Side-chain preferences of an antibody Fv against a Methanomicrobiales RNA-binding protein

A tryptophan on a β-strand, flanked by lysine-bearing loops and a partly acidic helix, marks the site studied here on an RNA-binding protein from Methanomicrobiales. All structures and effects described were computed, not measured, and real binding may differ.

The target sequence, possibly a single domain, was: MEKKKKMSDTAYHELKPTIWIGKHGVTDTIIDEIRLQVKTRDAIKIKWLSSIEINPQSIVKDSGTTLLQIRGRTMVIKKKENK

The starting antibody Fv was: VH: QVQLQESGPGLVAPSQSLSITCTVSGFSLTRSSVNWVRQPPGKGLEWLGMIYSDGDTDYNSALKSRLSISKDNSKSQVFLKMNSLHTDDTARYYCARQRFRAFDYWGQGTTVTVSS VL: DIVLTQSPASLSASVGETVTITCRASGNLDGVIAWYQQKQGKSPQLLVYYADFLADGVPSRFSGSGSGTQYSLKINSLQPDDFGSYYCQHAFDTSTFGGGTKLEIK

Numbering runs sequentially along each chain. Binder residues are labelled heavy or light, and unlabelled residues, such as that tryptophan, W20, belong to the target. Each variant was built on and compared with the best design so far, called the template.

1. Light Y50→D replaced a CDR-L2 tyrosine that lay against T18 and hydrogen-bonded to the backbone of T18 and W20. The variant was a far poorer predicted binder, and no reliable complex emerged. A carboxylate may be ill suited to this stretch of backbone, where it would shed water and face carbonyl oxygens.

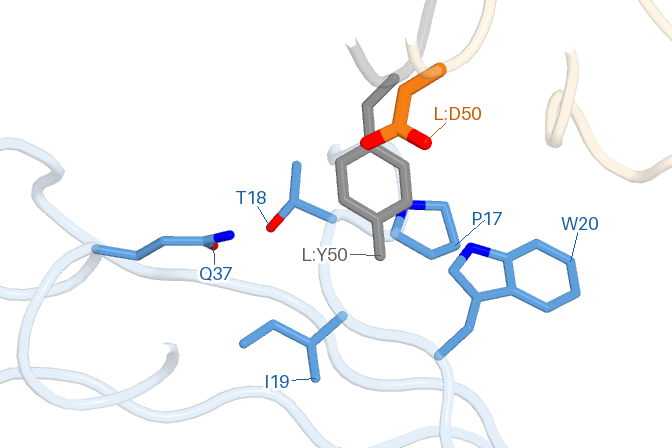
Light Y50→D near T18, W20 and Q37, with the old side chain in gray, the new one in orange and target residues in blue. Each close-up shows one of several predicted models, with close polar atoms joined by dashes; the description keeps to bonds found in a majority of the models.

2. Heavy Y52→F removed the hydroxyl from a CDR-H2 ring resting on H24. The predicted effect was neutral, and the template stood. Phenylalanine kept the contact, while heavy D58 gained a hydrogen bond to H24 and light D93 reached G22. The hydroxyl therefore seemed dispensable.

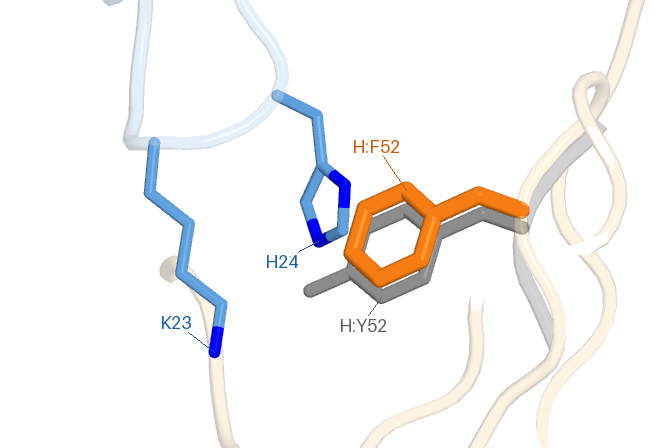
Heavy Y52→F beside K23 and H24.

3. Light F92→Y added a hydroxyl to the CDR-L3 ring nestled against W20, G22 and L49. The calculation strongly disfavored the swap and could not place the binder with confidence. This largely nonpolar patch probably offered the hydroxyl neither room nor a partner.

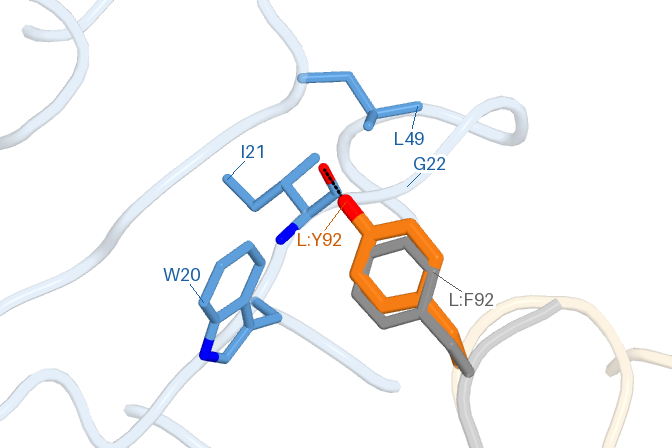
Light F92→Y among W20, G22 and L49.

4. Heavy F100→L altered a CDR-H3 residue that lay along the helix at E33, L36 and Q37, with a backbone hydrogen bond to E33. Binding was predicted to weaken greatly, and the binding mode became uncertain. Since leucine is also hydrophobic, the size and flat face of the ring probably mattered.

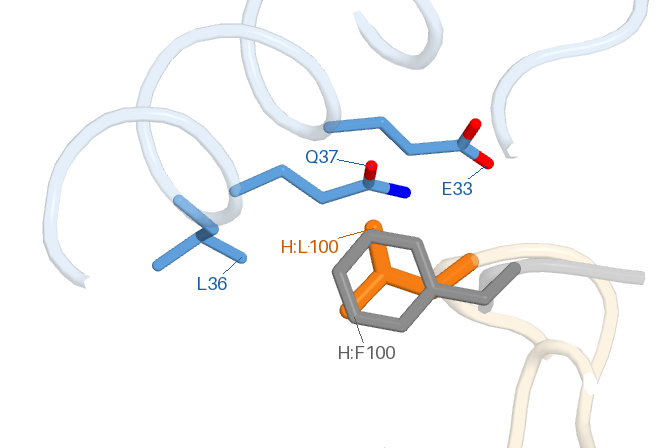
Heavy F100→L against E33, L36 and Q37.

5. Heavy R31→K exchanged one cation for another in CDR-H1. The arginine had formed salt bridges with D28 and D32 and a backbone hydrogen bond to T29, despite the like charge of R35 nearby. The modelled interface deteriorated sharply, leaving no dependable arrangement. Charge alone was apparently insufficient, perhaps because a broad guanidinium group spans two carboxylates better than an amine does.

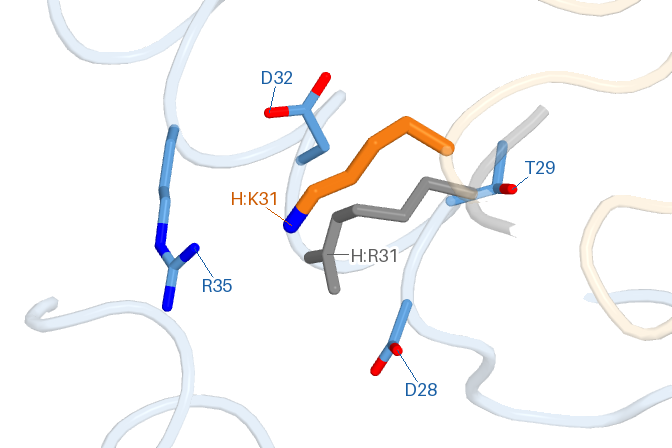
Heavy R31→K near D28, T29, D32 and R35.

6. Heavy R99→L changed a CDR-H3 arginine that leaned on E33 and L36 without forming a salt bridge. This was a better predicted binder, and it became the template. Leucine touched the same two residues, so the contacts alone did not explain the gain. It may have supplied similar packing without holding an unpaired charge beside L36.

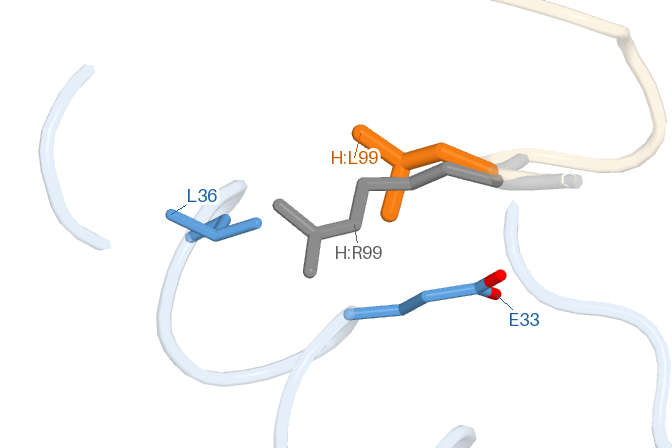
Heavy R99→L beside E33 and L36.

7. Heavy R31→G and heavy F100→R were made together, removing the side chains that had engaged D28 and D32 and covered E33, L36 and Q37. The predicted effect was strongly negative, with no trustworthy complex. Both positions had already proved sensitive to milder swaps, so either could have been responsible.

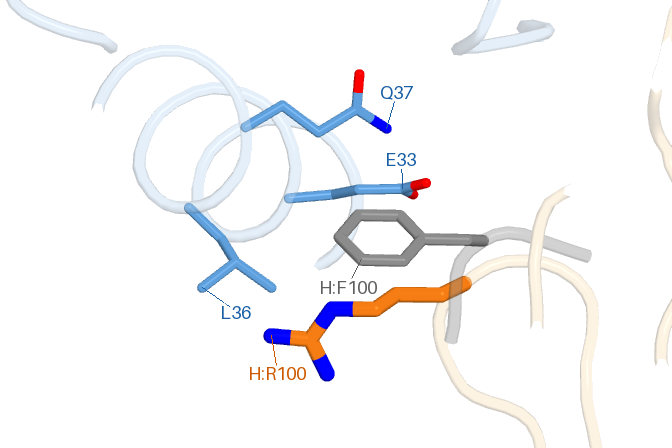
Heavy F100→R, one of the two swaps, near E33, L36 and Q37.

8. Heavy R31→E reversed the charge paired with D28 and D32, where the template's arginine also hydrogen-bonded to the D28 backbone. The swap was heavily disfavored by the calculation, which found no convincing placement. Repulsion from the two aspartates probably compounded the loss of the guanidinium group.

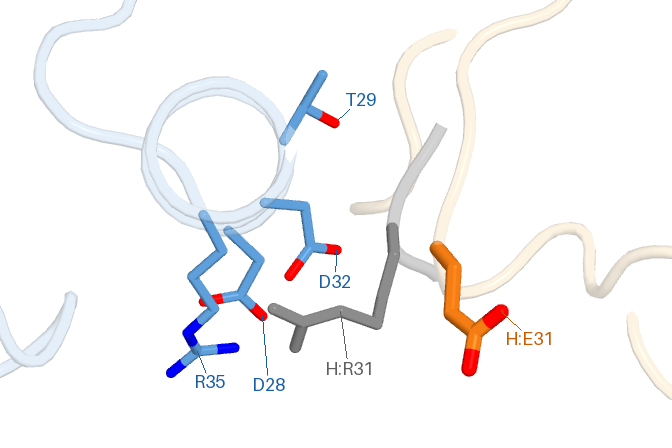
Heavy R31→E facing D28, T29, D32 and R35.

9. Heavy D58→S replaced the CDR-H2 aspartate that formed a salt bridge with K23. Binding was predicted to weaken. Serine made no lasting contact with the target, and heavy R31 lost its hydrogen bond to the D28 backbone. The lysine appeared to reward an acidic partner, which a short neutral side chain could not replace.

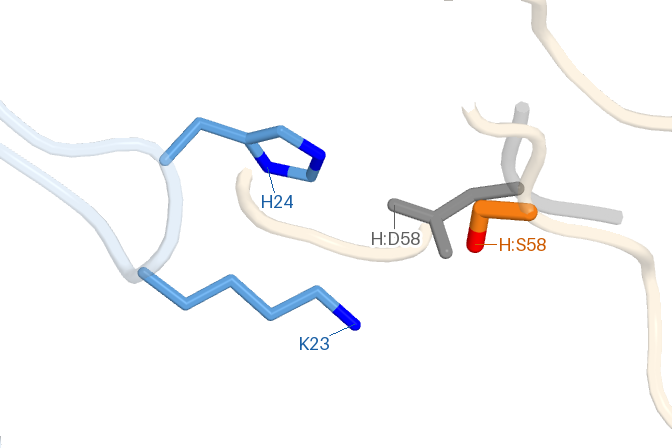
Heavy D58→S near K23 and H24.

10. Heavy R101→D was combined with light Y50→R. The CDR-H3 arginine had touched W20 and hydrogen-bonded to its backbone, while the tyrosine had rested on T18 and bonded to the backbone at K16 and T18. The pair made a much poorer predicted binder whose position could not be established. Lost contact with W20 and a new cation near K16 were both plausible causes, but could not be separated.

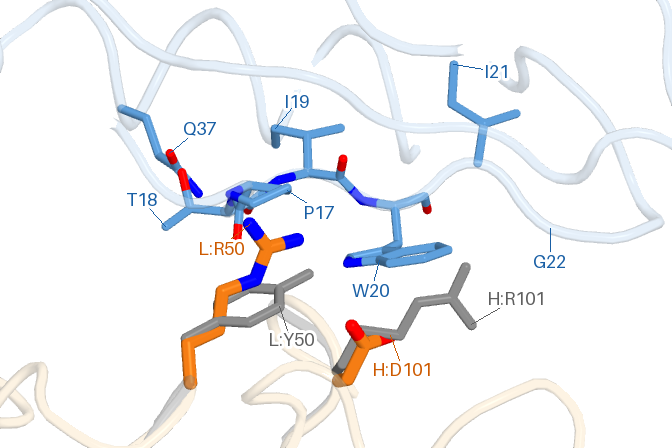
Heavy R101→D and light Y50→R laid onto the template's pose, near T18, W20 and Q37.

11. Heavy D54→S and light G31→F changed a CDR-H2 aspartate that only grazed H24 and a CDR-L1 glycine with no persistent contact. The modelled interface improved, and both swaps entered the template. The serine stayed clear of the target, whereas the phenylalanine settled against K16. Light D30 also gained a salt bridge with K47, heavy D58 a hydrogen bond to H24, and light D93 a contact with G22. A ring can pack well along a lysine's hydrocarbon chain, but neither swap was tested alone.

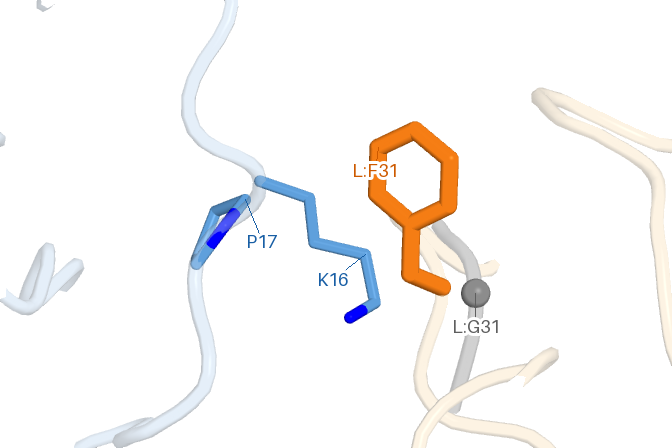
Light G31→F, one of the two swaps, beside K16 and P17.

12. Heavy S53→N enlarged a CDR-H2 residue that hydrogen-bonded to T29. Predicted binding was essentially unchanged, and the serine was retained. Asparagine made a hydrogen bond to the same threonine, suggesting that either small polar group would serve.

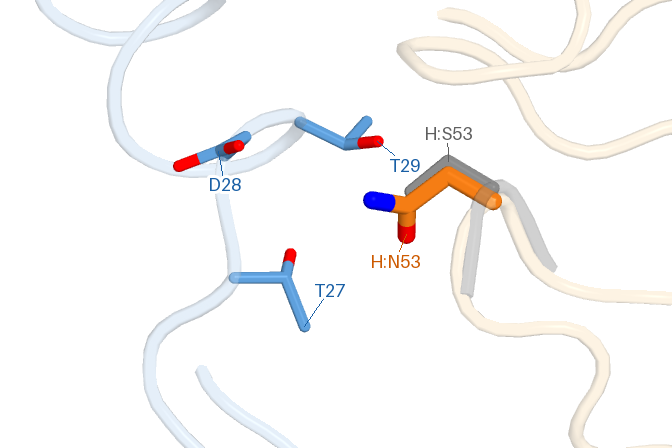
Heavy S53→N near T27, D28 and T29.

13. Light Y50→S shortened the tyrosine, which in this template touched T18 and hydrogen-bonded to its backbone. The swap was predicted to strengthen binding and was carried forward. Serine made a backbone hydrogen bond to K16, and light D30 traded its packing against W20 for a backbone hydrogen bond to that residue. A small neutral side chain may have let the light-chain loops sit more favorably. The earlier setbacks with aspartate and arginine thus might have reflected charge more than loss of the ring, although the template had since changed.

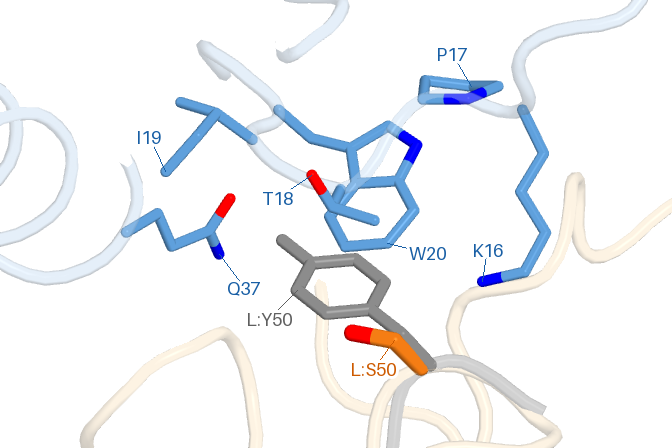
Light Y50→S near K16, T18 and W20.

14. Light D93→T replaced a CDR-L3 aspartate that contacted G22 and K23 and hydrogen-bonded to the K23 backbone. The predicted effect was negative. Threonine still touched K23 but lost both the hydrogen bond and G22. A carboxylate probably suited this loop better, as a hydrogen-bond acceptor and as a charge near the lysine.

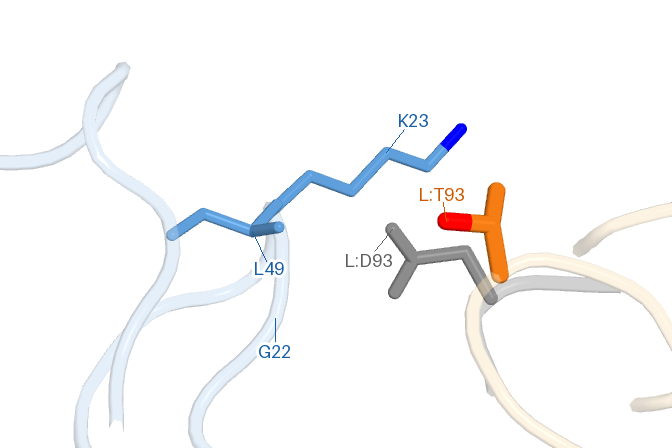
Light D93→T beside G22, K23 and L49.

15. Heavy S33→E and light F53→T altered a CDR-H1 serine with no stable contact and a CDR-L2 ring lying on T18 and R41. The calculation showed no clear preference, so neither was adopted. Glutamate touched and hydrogen-bonded to T29, while heavy S53 lost its own bond there, and threonine exchanged the ring's packing for a hydrogen bond to R41. Gains and losses may have cancelled.

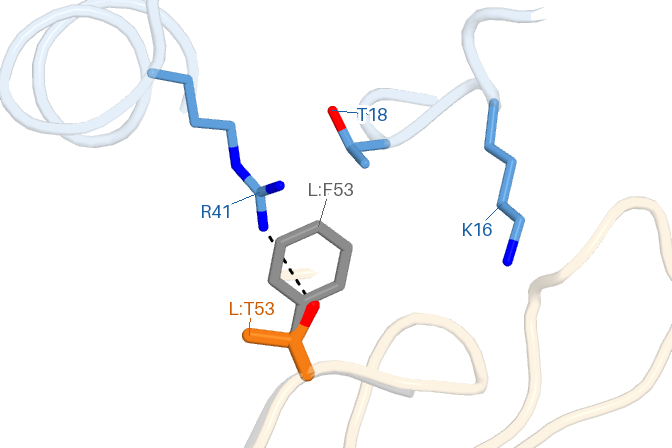
Light F53→T, one of the two swaps, near K16, T18 and R41.

16. Heavy F100→R and light F92→V removed two rings, one from the helix at E33, L36 and Q37 and the other from W20, G22 and L49. The modelled interface deteriorated severely, and no credible complex remained. The result was consistent with a need for phenylalanine at both positions, without showing how much each contributed.

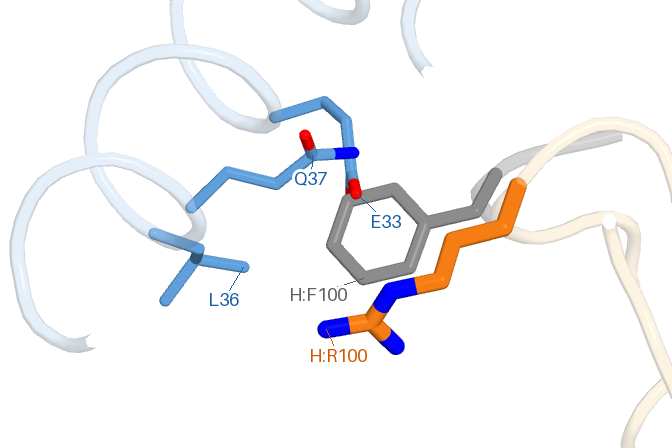
Heavy F100→R, one of the two swaps, against E33, L36 and Q37.

17. Light D30→F was paired with light S50→D. The CDR-L1 aspartate had a salt bridge with K47 and a backbone hydrogen bond to W20, and the serine a backbone hydrogen bond to K16. This variant was a far poorer predicted binder, with an unresolved binding mode. Aspartate at light 50 had already been disfavored alone, so the cost of losing the K47 salt bridge remained unknown.

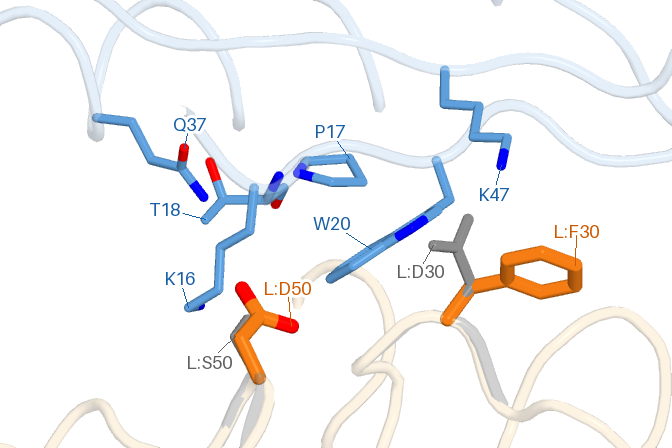
Light D30→F and light S50→D laid onto the template's pose, near K16, W20 and K47.

The best design was variant 13, which carried heavy D54→S, heavy R99→L, light G31→F and light Y50→S. It was a far better predicted binder than the starting Fv, and its interface was modelled with confidence.

Its sequence was: VH: QVQLQESGPGLVAPSQSLSITCTVSGFSLTRSSVNWVRQPPGKGLEWLGMIYSSGDTDYNSALKSRLSISKDNSKSQVFLKMNSLHTDDTARYYCARQLFRAFDYWGQGTTVTVSS VL: DIVLTQSPASLSASVGETVTITCRASGNLDFVIAWYQQKQGKSPQLLVYSADFLADGVPSRFSGSGSGTQYSLKINSLQPDDFGSYYCQHAFDTSTFGGGTKLEIK

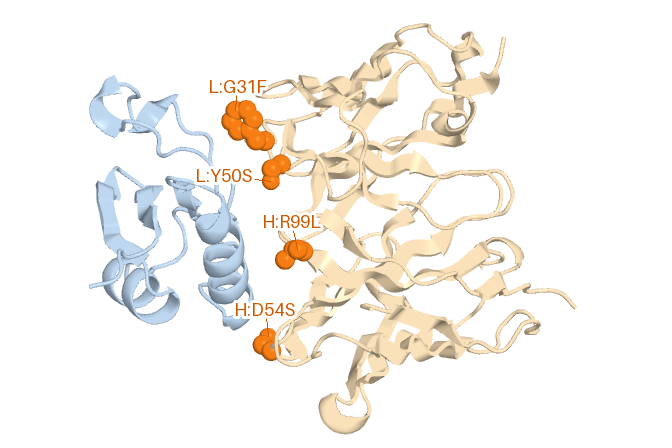
The final complex, with the target in pale blue, the binder in pale orange and the side chains that differ from the start as orange spheres.

The predictions favored a binder with three demanding positions: arginine at heavy 31 for D28 and D32, phenylalanine at heavy 100 for the helix around L36, and phenylalanine at light 92 for W20, G22 and L49. Around these, they favored aspartates at heavy 58 and light 93 for the K23 loop, a nonpolar leucine at heavy 99, and a small neutral serine at light 50. Heavy R101 against W20, light D30 at K47 and light F31 on K16 and P17 also formed part of the modelled interface, although none was tested alone. Heavy 52 accepted either ring tried, and heavy 53 either polar residue. The calculations argued against charge at light 50, especially aspartate, against removing the acids near K23, and against even conservative swaps at the three demanding positions.